The site on the phage head closure protein from Bacillus infantis posed a mixed chemical problem: a binder had to satisfy an arginine and an aspartate while covering two nearby phenylalanine rings. Every structure and outcome described here was computed, and none was measured.

Target sequence: MNDILLFPSIVTVEDDLGQTEEIETYSNRVFCEKRPIAQTEFYQAGQAGIKPSRLLVVSVFDYSSQEKLMYNGKEYSVYRIYERPDDKVELYCEVRAGG

Starting antibody Fv: VH: EVKLEESGGGLVQPGGSMKLSCAASGFTLSDDFIDWVRQSPEKGLEWVAEIINTIYETAIHYAESVKGRFTVSRDDSKSSVYLQMNSLRAEDTGIYYCSGLAFLYWGQGTLVTVSA VL: QVVLTQSPGIMSASPGEKVTITCSASSSVNTIYWFQQKPGTSPKLWIYSTTSLMSGVPARFRGSGSGTSYSLTISRMEAEDAATYYCQQHQKTYTTFGGGTKLEIK

Here is the predicted structure of the unmutated complex.
């Protein structure tokens, strides 16, 4: 499936004094696939106080240990990953508090 | 089913202005990403600008070569993105594409010629 | 800003020959995207995430590389592969493209 998620990027903007500063914005566009979450994940994560919401699969080449992402207009925390042998990374995501 | 169509290109003199349109269908701009990319024989493909819409903000960024002269805007009711080009220079000549969904989809392009 | 330098700028290959096109980055990037463009048409995303072929791309194409050195390889050239190929990155700072490699059939 050709879905897209956003990872945070650092971009340079000019401040009020004409000096540059770096800010974080969701502009790093990455192809992904949404997969169903197994029932065992809900049980195991629930025991740790985590509520699984999305399983998103990306290329290992697009993943550099990002801790959060945006998908379908919602912000998620990545609470665990699994690196598959086919150069994919499974990102297990929970909706971020603050929404 | 995603379609992008550019329009508004033509002949213009140096120092002039022109507005390009990118009409999108098959997806909503509120959750999507549009880039303007231009092409010339001398430079090949050159990224011009991006507009990235999220629930928190709309981020718009420009290539240094066009910053201050070009402005991107959008009209969600018409599913369109615009590129206003001012103070045009000969080096701005080229085919202008709009591209969507992380460069997955491209329009057919519209030719802009800046010539005295 | 990341400058992508493609080599060669133009090349010819006979049917059945192996073709390699390279893309060098001025600083390390995590991944490279490849686009194919034929005359009179828009660019097409051909290979994403360094190694992943877009749907409909023949299996004779392969993408590889890491850091500052990336390549697109065609194991056996076919006439339909004649096109201009561009590498691109959009992960670090703003998007940049390579200068392109025009591949011609001999």
């Amino acid at each position: 499936m050709n879905d897209i998620l956003l990872f945070p990027s650092i971009v340079t903007v000019e401040d009020d004094l004409g000096q540059t500063e770096e800010i974080e914005t969701y502009s790093n566009r990455v192809f992904c696939e949404k997969r169903p979450i197994a029932q065992t994940e809900f049980y195991q994560a629930g025991q740790a106080g985590i509520k699984p919401s999305r399983l998103l699969v990306v290329s290992v080449f697009d993943y550099s240990s990002q801790e959060k992402l945006m998908y379908n207009g919602k912000e998620y925390s990545v609470y665990r990953i699994y690196e598959r042998p086919d150069d994919k990374v499974e990102l297990y995501c929970e909706v971020r508090a603050g929404g | 089913e995603v379609k992008l169509e550019e329009s508004g290109g033509g002949l213009v003199q140096p120092g002039g202005s022109m507005k390009l349109s990118c009409a999108a269908s098959g997806f909503t701009l509120s959750d999507d990403f549009i880039d303007w990319v231009r092409q010339s024989p001398e430079k090949g493909l050159e990224w011009v600008a991006e507009i990235i819409n999220t629930i928190y903000e709309t981020a718009i960024h420009y290539a240094e070569s066009v910053k201050g002269r070009f402005t991107v805007s959008r009209d969600d009711s018409k599913s369109s993105v615009y590129l206003q080009m001012n103070s045009l220079r000969a080096e701005d000549t080229g085919i202008y594409y709009c591209s969507g969904l992380a460069f997955l989809y491209w329009g057919q392009g519209t030719l802009v010629t800046v010539s005295a | 800003q990341v400058v992508l330098t493609q080599s060669p700028g133009i090349m010819s290959a006979s049917p059945g020959e192996k073709v390699t096109i390279t893309c060098s980055a001025s600083s390390s990037v995590n991944t490279i995207y490849w686009f194919q463009q034929k005359p009179g048409t828009s660019p097409k995303l051909w290979i994403y995430s360094t190694t992943s072929l877009m749907s409909g791309v023949p299996a004779r194409f392969r993408g590889s590389g890491s850091g500052t050195s990336y390549s697109l390889t065609i194991s056996r050239m076919e006439a339909e592969d004649a096109a201009t190929y561009y590498c691109q990155q959009h992960q670090k700072t703003y998007t940049t493209f390579g200068g392109g490699t025009k591949l011609e059939i001999k």

Numbering ran sequentially along each chain. At the start, heavy D35 and E50 formed salt bridges with target R29, and light Y33 and S49 hydrogen-bonded to target D62. Both chains surrounded target F31, while three light-chain threonines lay against target F61. Each design was built on the best so far, called the template.

Design 1 made the swap heavy F103Q in CDR-H3, where the phenylalanine only grazed target R29. Predicted affinity fell sharply. No reliable bound arrangement emerged. So slight a contact hardly explained the loss; the ring may have supported the loop or the pairing of the chains.

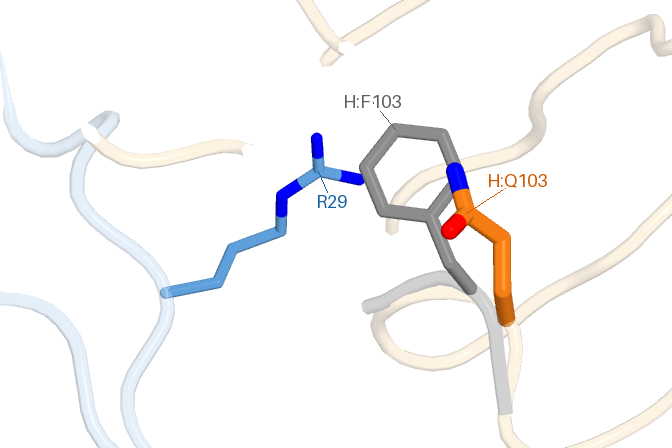
Heavy F103Q beside target R29, with the old side chain gray, the new one orange and the target residue blue. In every panel, a dashed line is a polar contact in that particular model; some don't hold up in repeat predictions, and the text doesn't count them.

Design 2 combined light Y33F and T95H. The CDR-L1 tyrosine touched target F31 and bonded to target D62, while the CDR-L3 threonine brushed target R29. The pair came out far behind in the prediction. The binder could not be placed with confidence. Losing the tyrosine hydroxyl was a plausible cause, though the histidine could have contributed.

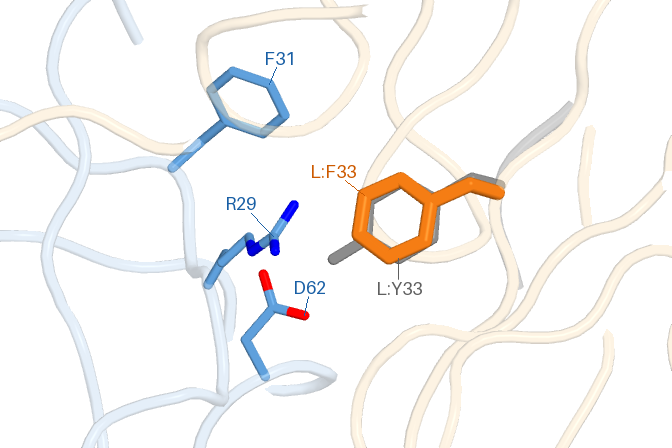
Light Y33F with target R29, F31 and D62.

Design 3 introduced light T31W, replacing a CDR-L1 threonine that rested on target F61. The swap was predicted to be severely damaging. The model settled on no convincing complex, perhaps because an indole needed more room than this position offered.

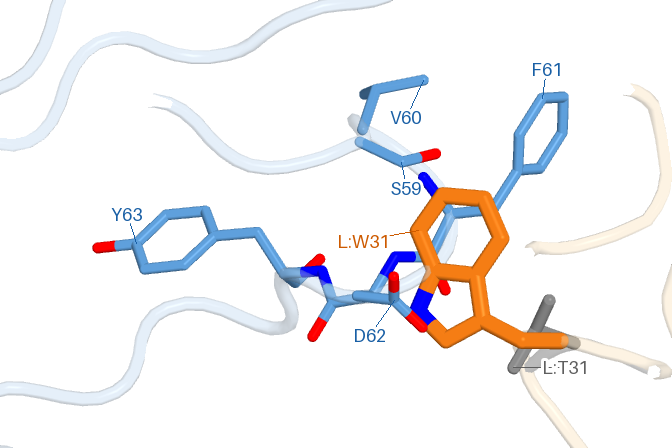
Light T31W overlaid on the template's pose, near target S59, F61 and D62.

Design 4 paired light Y33F with light S49N in CDR-L2. Both old residues hydrogen-bonded to target D62, and the tyrosine also met target F31. A large predicted loss followed. The binding geometry was again uncertain. Disturbing both hydroxyls around one carboxylate probably hurt, but neither swap was isolated.

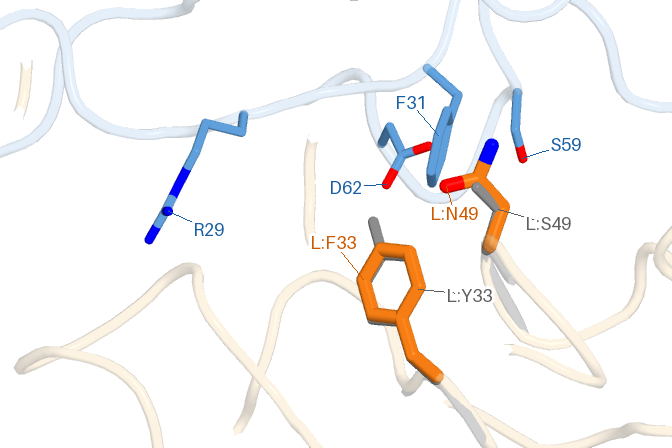
Light S49N and Y33F overlaid on the template's pose, with target F31, S59 and D62.

Design 5 made heavy F33S in CDR-H1, removing a ring that lay against target I4, L6 and R29. Predicted affinity rose. The serine gave up the two hydrophobic partners but stayed against target R29 and hydrogen-bonded to it, suggesting that a small polar neighbor suited the arginine better. This design became the template.

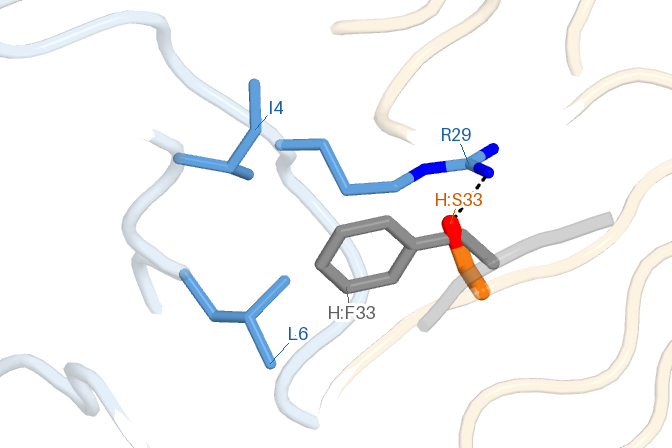
Heavy F33S with target I4, L6 and R29.

Design 6 combined heavy Y56N in CDR-H2 with heavy L104F in CDR-H3. The tyrosine had leaned on target E75, the leucine on target F31. Predicted affinity decreased. The phenylalanine still met target F31, whereas the shorter asparagine held no lasting contact. That lost reach may have mattered, although the two effects could not be separated.

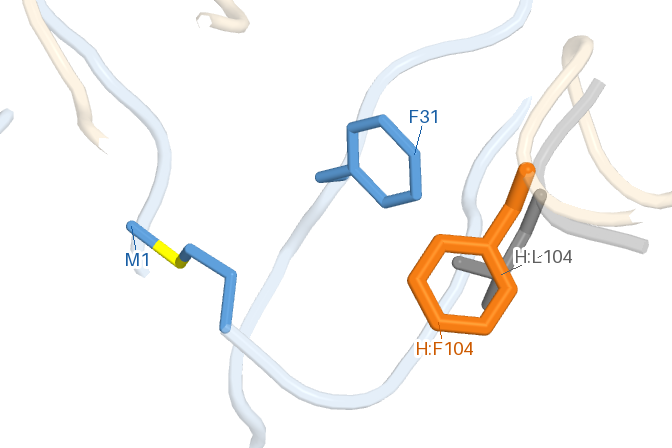
Heavy L104F near target M1 and F31.

Design 7 applied light T31I and T51I to two threonines touching target F61. It came out well behind in the prediction, by a large margin. Both isoleucines still reached the ring, but light Y33 lost its hydrogen bond to target D62. The added hydrocarbon may have unsettled the polar arrangement next door.

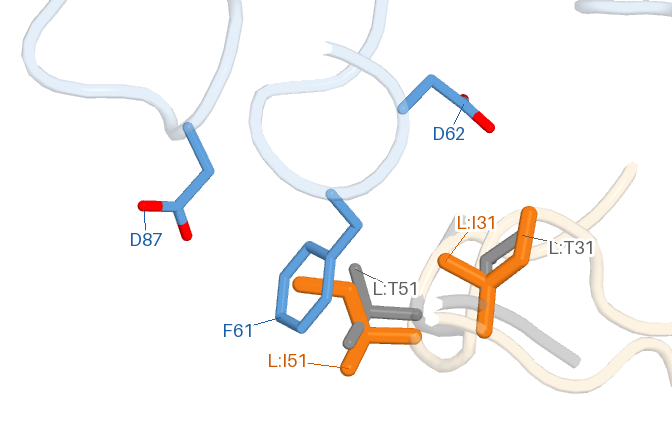
Light T31I and T51I around target F61, D62 and D87.

Design 8 joined heavy L101F in CDR-H3 to light S52D in CDR-L2. The leucine had only skimmed target I4 and F31, and the serine scarcely reached target K88. The combination was predicted to be advantageous. The phenylalanine settled against target D3, I4 and F31, and the aspartate formed a salt bridge with target K88, although heavy A102 left target R29. Fuller packing, charge pairing or both could have supplied the gain. Both swaps entered the template.

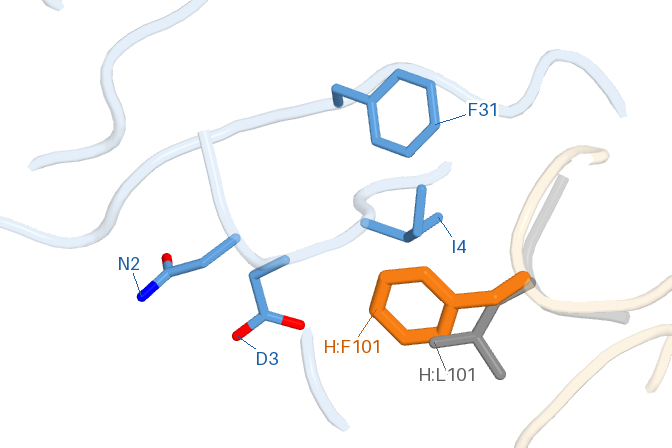
Heavy L101F with target N2, D3, I4 and F31.

Design 9 carried heavy I55A and light Y33R. The CDR-H2 isoleucine had touched target M70 and G73, and the tyrosine target F31 and D62. Predicted affinity fell steeply. The alanine kept only target G73, and the arginine abandoned both tyrosine contacts for a hydrogen bond to the backbone of target R29. The binder shifted, parting heavy I52 from target R29 and heavy Y56 from target E75. A flexible cation seemed a poor substitute for a ring bearing a hydroxyl, though the alanine may have shared the blame.

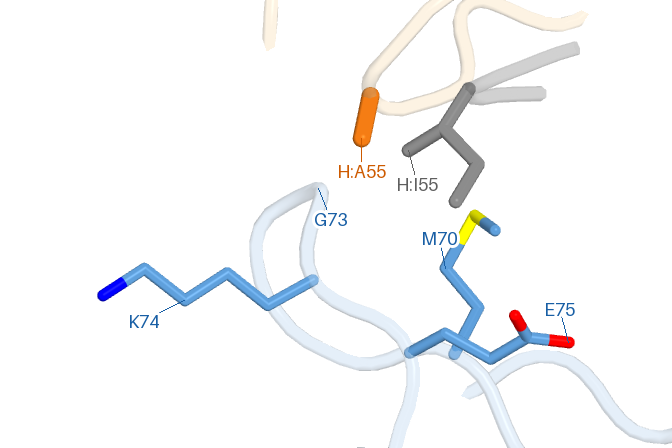
Heavy I55A near target M70, G73 and E75.

Design 10 made heavy S33G and light S49P, replacing serines hydrogen-bonded to target R29 and D62, respectively. The predicted loss was large. Glycine hardly reached the arginine, and proline lay against target S59 and F61. Light Y48 gained bonds to target D62 and the backbone of target F31, but light Y33 left target F31, and light T50 and T51 left target F61. The new bonds apparently could not repay the missing hydroxyls and disturbed packing.

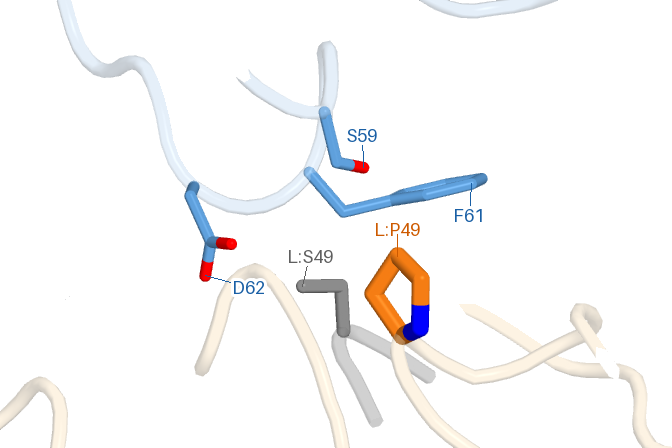
Light S49P with target S59, F61 and D62.

Design 11 made heavy S33D alone, at the serine that touched and hydrogen-bonded to target R29. The swap was predicted to be tolerated, with little change either way. The aspartate formed a salt bridge with that arginine, and heavy A102 regained contact with it. With heavy D35 and E50 already pairing the charge, a third acid probably had little to add. The template kept serine.

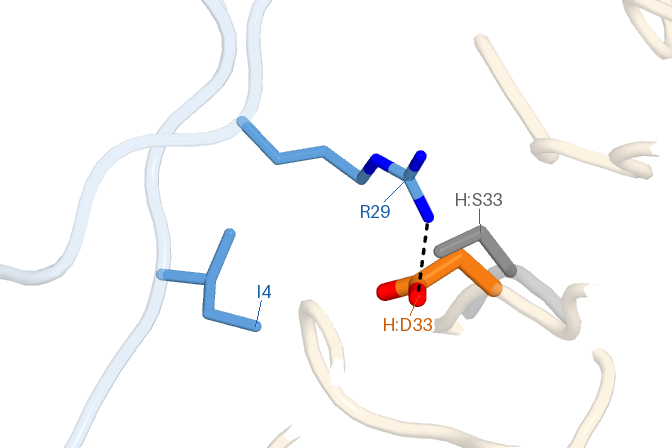
Heavy S33D beside target I4 and R29.

Design 12 combined heavy E57R with light H90N. The CDR-H2 glutamate had no persistent target partner, while the CDR-L3 histidine bonded to the backbone of target R29. Predicted affinity decreased greatly. The arginine merely brushed target T25 and the asparagine target N28, and light Y33 lost its bond to target D62. Removing a backbone anchor was a likely cause, though the charge reversal could also have counted.

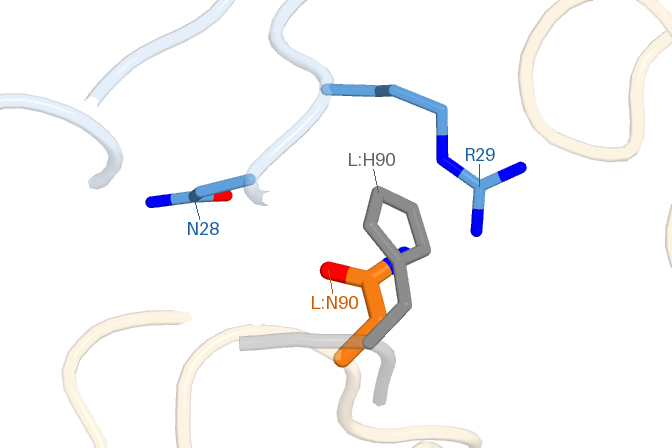
Light H90N with target N28 and R29.

Design 13 introduced heavy S33R and Y56T, whose predecessors touched and hydrogen-bonded to target R29 and E75, respectively. The pair was predicted to be highly damaging. The new arginine lay against target R29 without a hydrogen bond, the threonine found no stable partner, and heavy I52 lost target R29. Two positive charges side by side probably contributed.

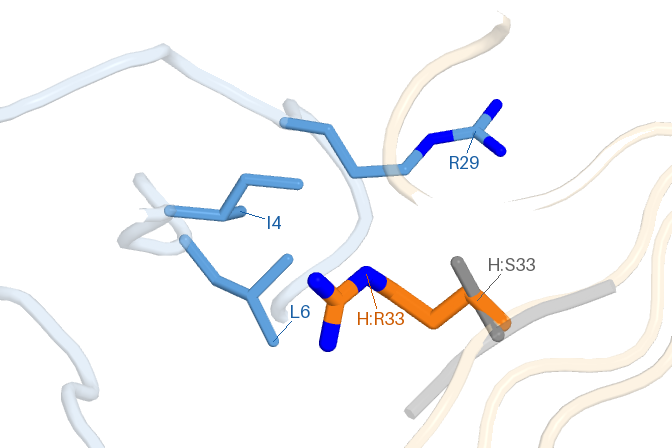
Heavy S33R with target I4, L6 and R29.

Design 14 made light S49D and Y94L. The serine had bonded to target D62, and the CDR-L3 tyrosine had covered target V11. This design came out far behind in the prediction. The aspartate touched target S59 but brought its negative charge close to target D62, and the leucine scarcely reached target V11. Repulsion and thinner packing plausibly outweighed a restored contact between heavy A102 and target R29.

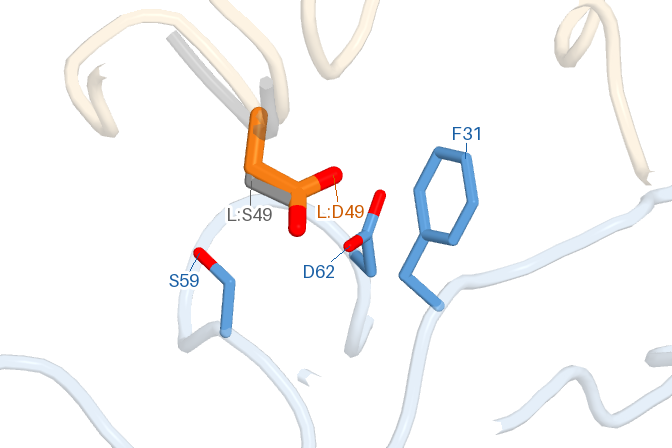
Light S49D near target F31, S59 and D62.

Design 15 paired heavy I55L with light T31S. The isoleucine had rested on target M70 and G73, the threonine on target F61. Predicted affinity was essentially unchanged. The leucine kept only target G73, while the serine held target F61 and added a bond to target D62. Light Y94 gained a bond to the backbone of target T12, and heavy Y56 let go of target E75. Gains and losses seemed to cancel, and the template stood.

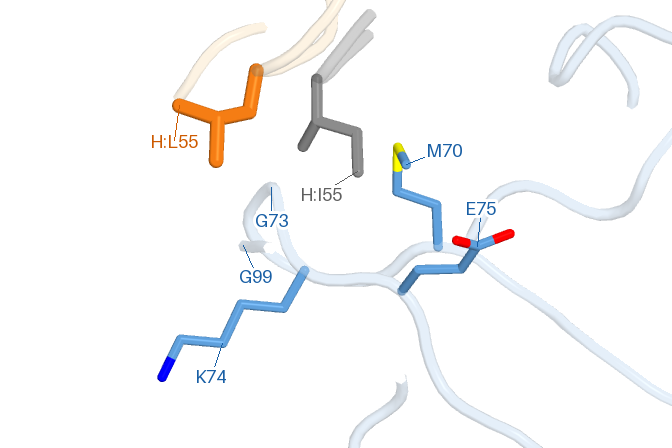
Heavy I55L near target M70, G73 and E75.

Design 16 combined heavy L104Y with light T93V. The leucine had touched target F31, while the CDR-L3 threonine had no regular target contact. The result was a predicted gain. The tyrosine stayed on target F31, the valine met target V11, and light M54 reached target M1, although heavy I55 lost target M70. Broader hydrophobic contact was a reasonable explanation, with neither swap individually credited. Both were kept.

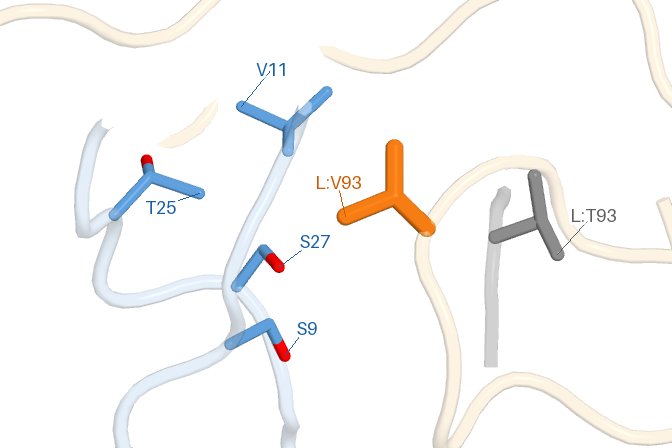
Light T93V with target S9, V11, T25 and S27.

Design 16 was the best overall and came out far ahead of the start in the prediction, with a confidently modelled interface. It carried heavy F33S, L101F and L104Y, and light S52D and T93V.

Final sequence: VH: EVKLEESGGGLVQPGGSMKLSCAASGFTLSDDSIDWVRQSPEKGLEWVAEIINTIYETAIHYAESVKGRFTVSRDDSKSSVYLQMNSLRAEDTGIYYCSGFAFYYWGQGTLVTVSA VL: QVVLTQSPGIMSASPGEKVTITCSASSSVNTIYWFQQKPGTSPKLWIYSTTDLMSGVPARFRGSGSGTSYSLTISRMEAEDAATYYCQQHQKVYTTFGGGTKLEIK

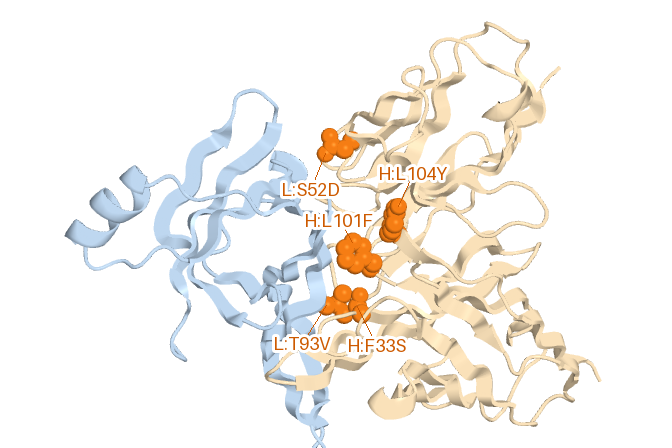
The final complex, with the target pale blue, the binder pale orange and side chains that differ from the start as orange spheres.

The predictions favored a polar surround for target R29: acids at heavy 35 and 50, histidine at light 90 for its backbone, and serine or aspartate at heavy 33. At target D62 they favored the neutral hydroxyls of light Y33 and S49, with small residues beside target F61, namely threonine or serine at light 31 and threonines at light 50 and 51. Target F31 accommodated an aromatic cover that included heavy F101 and Y104 and light Y33 and Y48. An acid at light 52 facing target K88 and a valine at light 93 facing target V11 each belonged to a favored pair.

The clearest swaps to avoid were tryptophan at light 31 and glutamine in place of heavy F103, despite that ring's slight target contact. On the less direct evidence of paired swaps, the predictions also disfavored placing like charges beside target R29 or D62, and stripping away the hydrogen bonds that held those two residues.